The target is a bacterial CRM domain-containing protein.

Target sequence: MLTGKQKRHLRALGHSLKPIIQIGKKEIEEALINEVNAALEHHELIKVKLLESCMLDKHESSEMLARACNAQVAQILGRTFLLYRPAETPVIVLPAAAKPARAQS

Starting binder sequence: DNIKIRRIKMLAIYDKEGRLILYTLEAKATKDGIIYEVNVNGEDNGDKEGVVDVSILIEHDGKSFYDEFKAYSKEEVDYLTEKIIREVI

Predicted structure:
């Protein structure tokens, strides 16, 4: 699960990305899932665009695709969303989740 | 200059304490006959109570402006969004 700080980091990396995955009238089928899995393994963070021909709601489609690909949604903005899944050999380094809750001496 | 902002779709979702947890806006801003596409998304970041992380994207003709800010209410998101639009376009 991504923290707010981790999502901010991913948004900073991803806002200028071009969408390499598009969801159209076929919605979320096996071929799309396979394409997304390959893209996540290669890039870890990708931008997905919902074409106007897609009948799915953006919140519904982002959640469906994230679940199908064992990924997390880092952002929904307009008709795009960012998906994140670390690769087998991760390249993207996320910031720590929280500062220490206790002082140690 | 004459800036007009037209809201197309807006969604604001609150928790039972009345705190904003999700905000989305699709809008068009017009200046001097040029139409800019505006998209805003805010969500509770989970790091601090009552704080929403907001992203704003303003696009025209393949060019874009992107920024982020924090807000504590729908009214603050609306105010900062309009302020940024007027400053950018």
């Amino acid at each position: 699960m991504l923290t707010g700080k981790q999502k901010r980091h991913l948004r900073a990396l991803g806002h200028s990305l071009k969408p390499i995955i598009q969801i159209g009238k076929k919605e979320i089928e096996e071929a799309l899932i396979n394409e997304v899995n390959a893209a996540l393994e290669h890039h870890e963070l990708i931008k997905v665009k919902l074409l106007e021909s897609c009948m799915l709601d953006k919140h519904e489609s982002s959640e469906m695709l994230a679940r199908a690909c064992n990924a997390q949604v880092a952002q929904i903005l307009g008709r795009t969303f960012l998906l994140y899944r670390p690769a087998e050999t991760p390249v993207i380094v996320l910031p720590a989740a929280a500062k220490p809750a206790r002082a140690q001496s | 200059d004459n800036i007009k902002i037209r809201r197309i779709k807006m969604l604001a979702i609150y928790d039972k304490e009345g705190r904003l947890i999700l905000y989305t806006l699709e809008a068009k801003a017009t200046k001097d006959g040029i139409i800019y596409e505006v998209n805003v998304n805010g969500e509770d970041n989970g790091d601090k109570e009552g704080v929403v992380d907001v992203s704003i994207l303003i696009e025209h003709d393949g060019k874009s402006f992107y920024d982020e800010f924090k807000a504590y209410s729908k009214e603050e998101v609306d105010y900062l969004t309009e302020k940024i639009i007027r400053e950018v376009i």

Every structure and binding outcome here is computed rather than measured.

Problem: Each candidate is compared with the reference, the best design so far, initially the starting binder. Binder Thr24, on strand 2, grazes target Lys58 and His59, while loop residue Glu49 has no steady contact. True or false: Thr24→Asp/Glu49→Leu is predicted to outperform the reference.

Solution: True, and it becomes the reference. Asp24 forms a salt bridge with Lys58 and a hydrogen bond to His59, while Leu49 merely brushes target Ala101. The charge pair is the likelier contributor, though neither swap is tried alone.

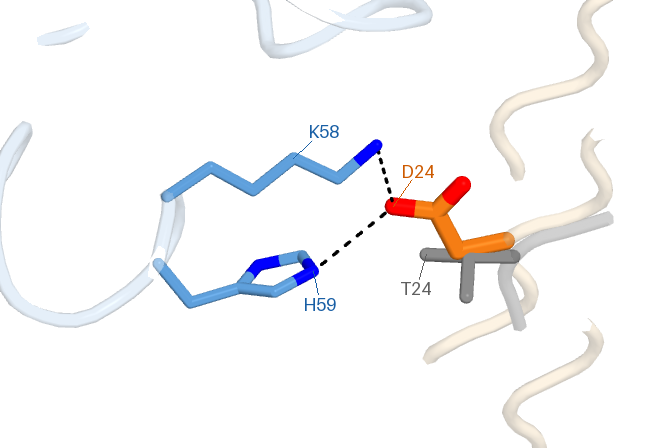
Thr24→Asp beside target Lys58 and His59, with the old side chain gray, the new one orange and target residues blue. Dashes in these pictures mark polar contacts in a single prediction; a bond that most other predictions lack is treated as absent in the text.

Problem: Binder Asp47, in a loop, forms a salt bridge with Arg8 on a target helix. State how Asp47→Leu alters the predicted interaction.

Solution: It is diminished, so Asp47 stays. Leu47 finds no steady contact, probably because a hydrocarbon side chain cannot replace the attraction to a positive arginine.

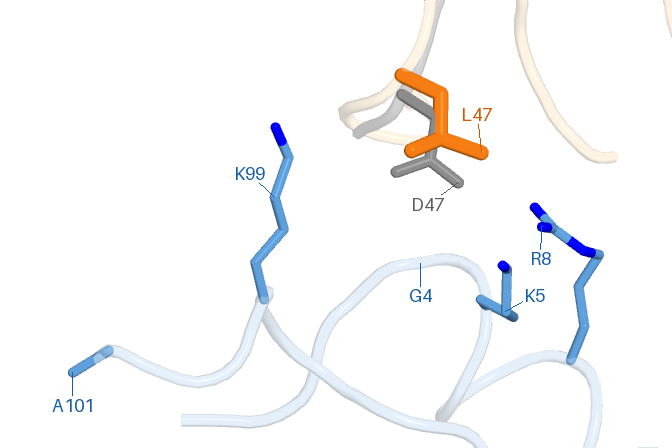
Asp47→Leu with target Gly4, Lys5 and Arg8.

Problem: Binder Glu43, on strand 3, forms salt bridges with target Lys7 and Arg11, and loop residue Gly46 makes a backbone hydrogen bond with target Ala101. Is Glu43→Gln/Gly46→Ile a predicted upgrade or downgrade?

Solution: A downgrade, and it is dropped. Neutral Gln43 only grazes Lys7, Ile46 rests against target Thr3, and Asp47 trades its Arg8 salt bridge for a hydrogen bond to the backbone of target Lys5. Lost charge pairing or lost glycine flexibility could be responsible.

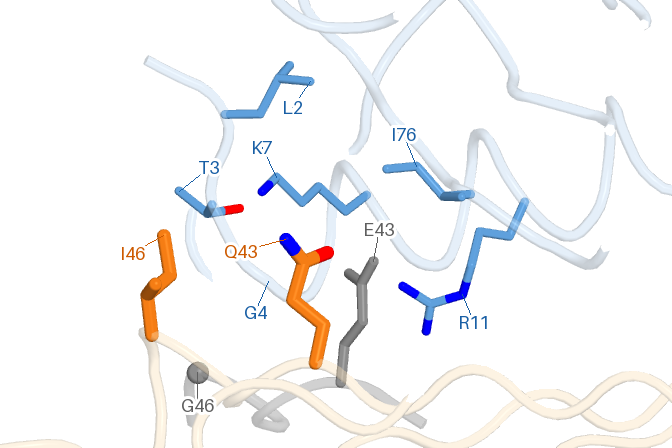
Glu43→Gln/Gly46→Ile with target Thr3, Lys7 and Arg11.

Problem: Binder Leu11, on strand 1, lightly touches target His59. Is Leu11→Asn expected to hold the target more tightly?

Solution: Seemingly not; its predicted grip loosens, and Leu11 stays. Asn11 has no steady contact. So faint a lost contact explains little; leucine may instead support the binder's fold.

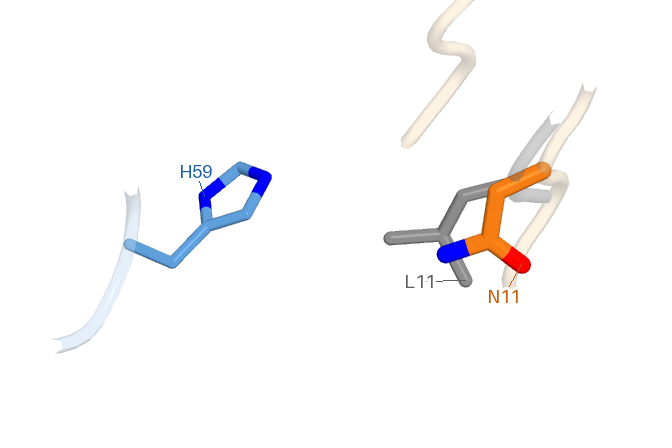
Leu11→Asn near target His59.

Problem: Binder Leu22, on strand 2, lies against target His59. True or false: Leu22→Tyr is predicted to outperform the reference.

Solution: True, and it is carried forward. Tyr22 both packs against His59 and hydrogen-bonds to it, while Asp24 loses its own hydrogen bond there. A ring with a hydroxyl plausibly suits histidine, which is both flat and polar.

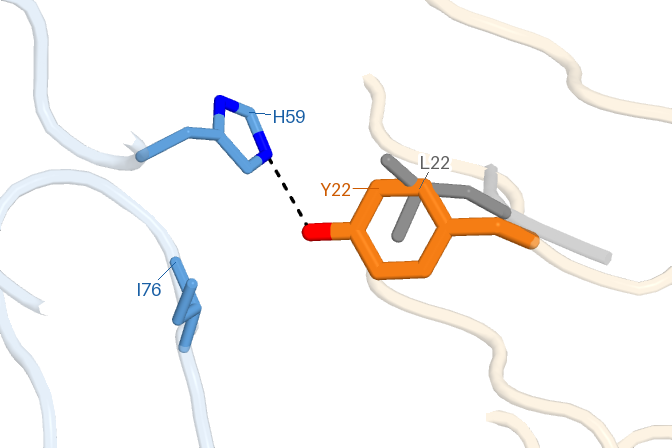
Leu22→Tyr with target His59 and Ile76.

Problem: Binder Leu11 brushes target His59, which Tyr22 packs against and hydrogen-bonds to. State how Leu11→Glu/Tyr22→Gly alters the predicted interaction.

Solution: It is diminished, and the reference stands. Neither new residue keeps a steady contact. Removing the ring probably hurts, though a second polar replacement for Leu11 may contribute.

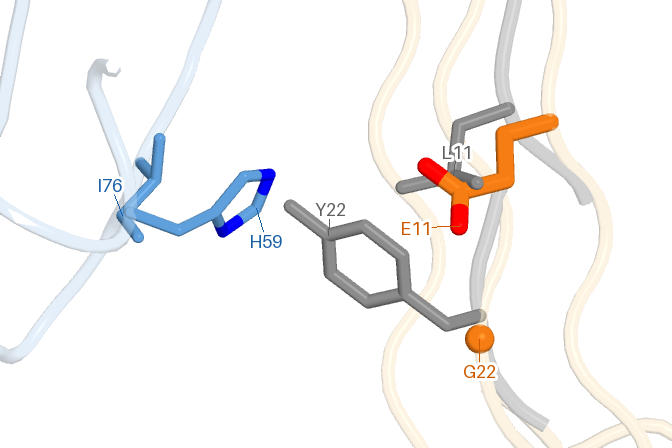
Leu11→Glu/Tyr22→Gly with target His59 and Ile76.

Problem: Binder Asn39, on strand 3, rests against target Leu77 and Gly78, while loop residue Lys48 has no steady contact. Is Asn39→Pro/Lys48→Glu a predicted upgrade or downgrade?

Solution: An upgrade, and both swaps join the reference. Pro39 touches the same two residues and Glu48 has no steady partner, so contacts do not explain the gain. Proline may fix the backbone in a useful shape, or the added negative charge may suit the target's basic helix.

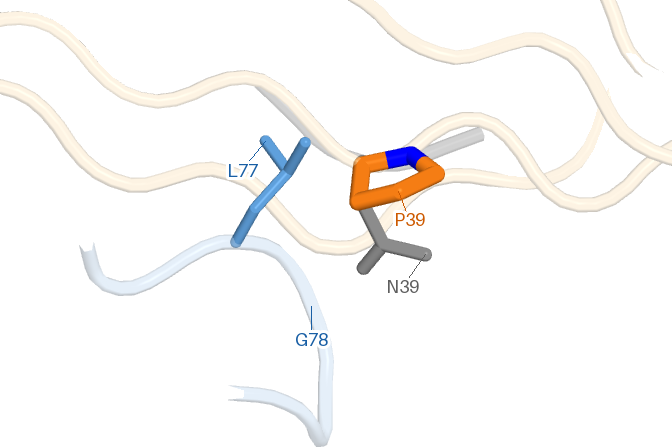
Asn39→Pro against target Leu77 and Gly78.

Problem: Binder Asp53, on strand 4, forms salt bridges with target Arg8 and Arg11. Tyr66, on strand 5, packs against target His15 and Leu77 and hydrogen-bonds to Gln75. Is Asp53→Phe/Tyr66→Gln expected to hold on more tightly?

Solution: Seemingly not; its predicted grip loosens greatly, and it is discarded. Phe53 lies against Arg8 without either salt bridge, and Gln66 keeps only His15, now with a hydrogen bond. Binder Glu68 also loses its salt bridge to Arg11. Stripping both arginines of acidic partners while removing a ring likely compounds the damage.

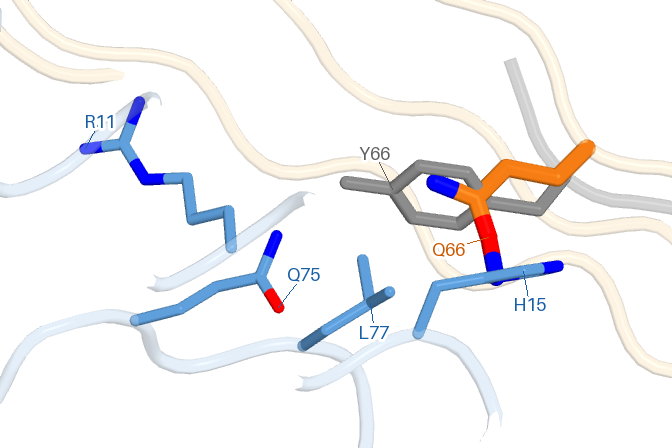
Tyr66→Gln with target His15, Gln75 and Leu77.

Problem: Binder Pro39 sits against target Leu77 and Gly78. True or false: Pro39→Thr is predicted to outperform the reference.

Solution: False, it would underperform, so Pro39 stays. Thr39 touches only Gly78, and the Glu68 bridge to Arg11 disappears. Proline's compact ring may fit better beside Leu77.

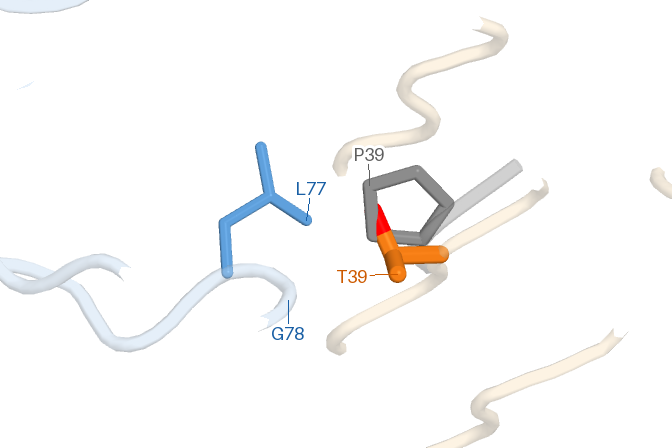
Pro39→Thr beside target Leu77 and Gly78.

Problem: Binder Tyr22 meets target His59 through packing and a hydrogen bond. State how Tyr22→Thr alters the predicted interaction.

Solution: It is diminished, and Tyr22 is kept. Thr22 makes no steady contact. It also carries a hydroxyl, but is probably too short to reach the histidine.

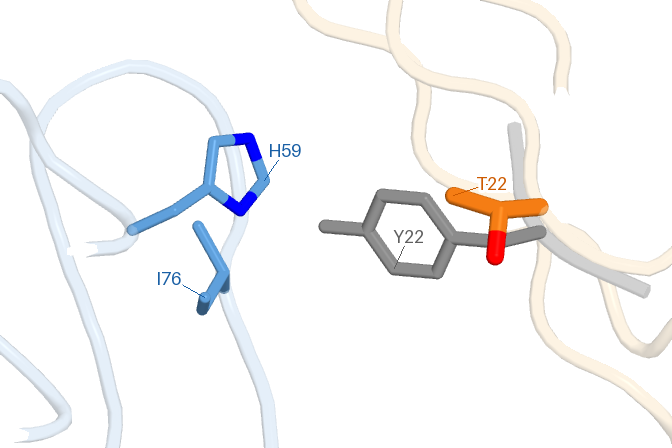
Tyr22→Thr with target His59 and Ile76.

Problem: Binder Tyr22 engages target His59, and Pro39 contacts target Leu77 and Gly78. Is Tyr22→Leu/Pro39→Phe a predicted upgrade or downgrade?

Solution: A large downgrade, leaving the reference unchanged. Leu22 has no steady contact, and Phe39 lies against Gly78 and Arg79 instead of Leu77. Binder Glu37 gains a salt bridge to Arg79, but Glu26 and Glu68 lose theirs to Lys58 and Arg11. Leucine has already fared worse than tyrosine at 22, and the bulky phenylalanine may also shift the binder.

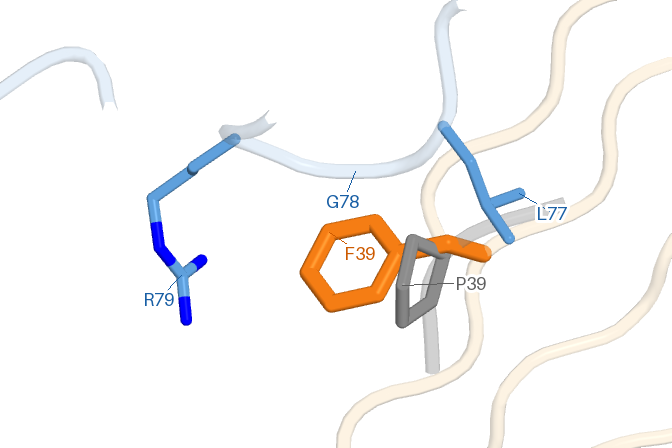
Pro39→Phe with target Leu77, Gly78 and Arg79.

Problem: Binder Glu43 and Asp47 form salt bridges with target Lys7 and Arg8, respectively. Is Glu43→Ile/Asp47→Tyr expected to hold on more tightly?

Solution: Seemingly not; its predicted grip loosens, and both acids stay. Ile43 leans on Lys7, while Tyr47 touches target Lys5 and hydrogen-bonds to Arg8. Asp53 also loses its bridge to Arg8. The neutral contacts apparently cannot repay the lost charge pairs.

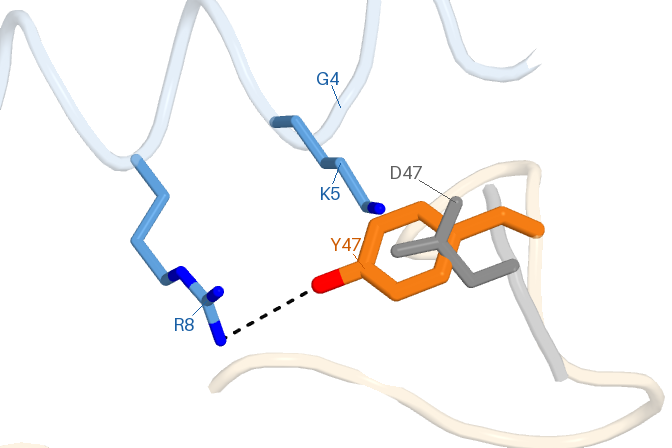
Asp47→Tyr with target Gly4, Lys5 and Arg8.

Problem: Binder Glu26, on strand 2, forms a salt bridge with target Lys58, and Leu57, on strand 4, packs against target Leu77. True or false: Glu26→Ala/Leu57→Met is predicted to outperform the reference.

Solution: False, the two would roughly tie, and the reference stands. Ala26 loses the bridge, while Met57 keeps the hydrophobic contact. Glu26 may be dispensable because Asp24 also pairs with Lys58, though the swaps could be offsetting each other.

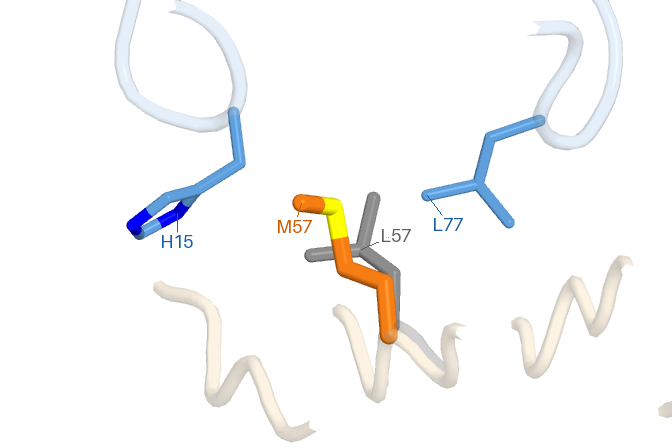
Leu57→Met with target His15 and Leu77.

Problem: Binder Asp47 pairs with target Arg8, and Leu57 rests on target Leu77. State how Asp47→Met/Leu57→Glu alters the predicted interaction.

Solution: It is greatly diminished, and the candidate is dropped. Its position on the target is too uncertain to read contacts from. Plausibly both swaps are mismatches, one removing an acid beside arginine and the other placing a charge against leucine.

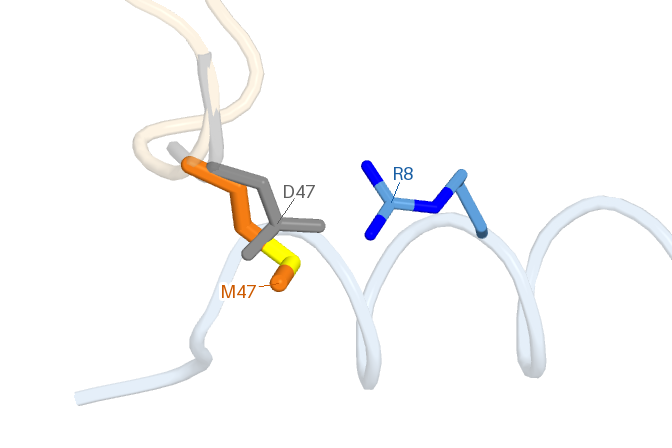
Asp47→Met near target Arg8, with the candidate laid onto the reference's pose.

Problem: Binder Tyr66 spans target His15 and Leu77 and hydrogen-bonds to Gln75. Is Tyr66→Ala a predicted upgrade or downgrade?

Solution: A downgrade, so Tyr66 stays. Ala66 just grazes His15. This lone swap suggests that tyrosine's size and hydroxyl help link the target's helix and strand.

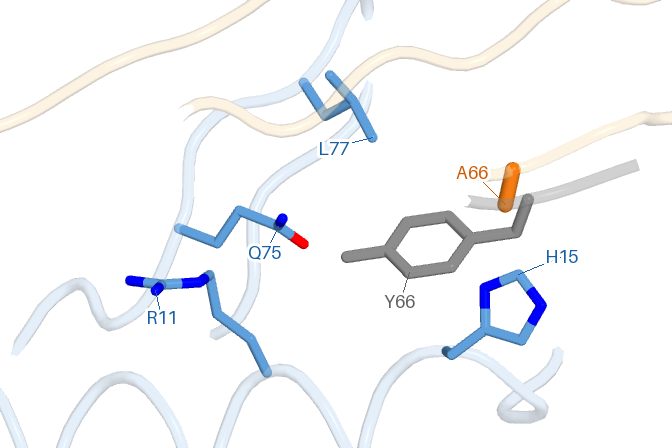
Tyr66→Ala with target His15, Gln75 and Leu77.

Problem: Binder Glu43 pairs with target Lys7, and Ser55, on strand 4, hydrogen-bonds to target Gln75. Is Glu43→Ile/Ser55→Val expected to hold on more tightly?

Solution: Seemingly not; its predicted grip loosens greatly, and it is set aside. Ile43 packs against Lys7 and Arg11, and Val55 against Arg11 and Leu77. Asp53 loses its bridge to Arg11, and Tyr66 lets go of Gln75 and Leu77. Branched, nonpolar side chains probably disrupt this polar network, though the blame cannot be divided.

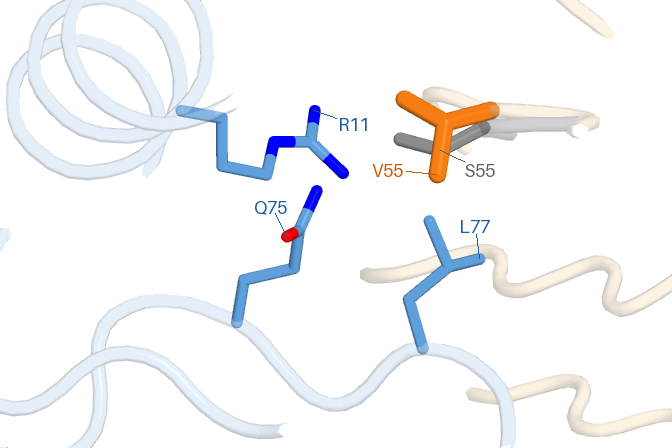
Ser55→Val with target Arg11, Gln75 and Leu77.

The best design overall carries Leu22→Tyr/Thr24→Asp/Asn39→Pro/Lys48→Glu/Glu49→Leu. It is predicted to bind far better than the starting binder, with a confidently modelled interface.

Final binder sequence: DNIKIRRIKMLAIYDKEGRLIYYDLEAKATKDGIIYEVPVNGEDNGDELGVVDVSILIEHDGKSFYDEFKAYSKEEVDYLTEKIIREVI

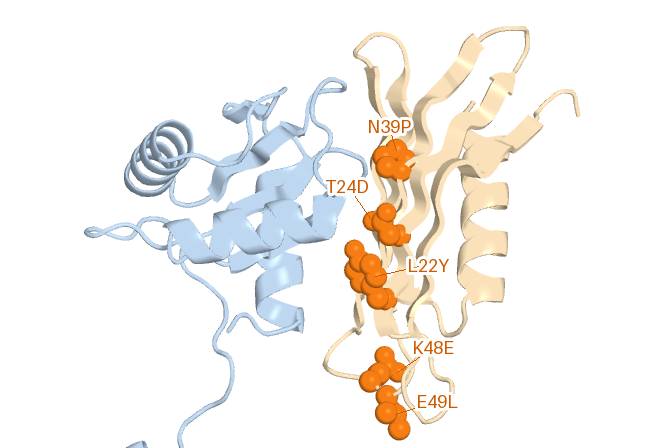
The final complex, with the target pale blue, the binder pale orange and side chains that differ from the start as orange spheres.

The predictions favor acids facing the target's basic helix: binder Glu43 at Lys7, Asp47 and Asp53 at Arg8, and Asp53 and Glu68 at Arg11. Of these, only Asp47 is changed in isolation. At target Lys58 and His59, they favor Asp24 and a long, polar aromatic, Tyr22, while Glu26 appears less important.

Around target Leu77, they favor compact Pro39, a hydrophobic leucine or methionine at 57, and Tyr66 reaching across to His15. Small, polar Ser55 joins Tyr66 in hydrogen-bonding to target Gln75, and binder Asn41, never varied, bonds to the backbone of target Ile76.

The predictions argue against neutralizing the acids along the basic helix, shortening either tyrosine or making Leu11 polar. On evidence from paired swaps only, they also disfavor bulk at 39, a nonpolar branch at 55 and a charge at 57.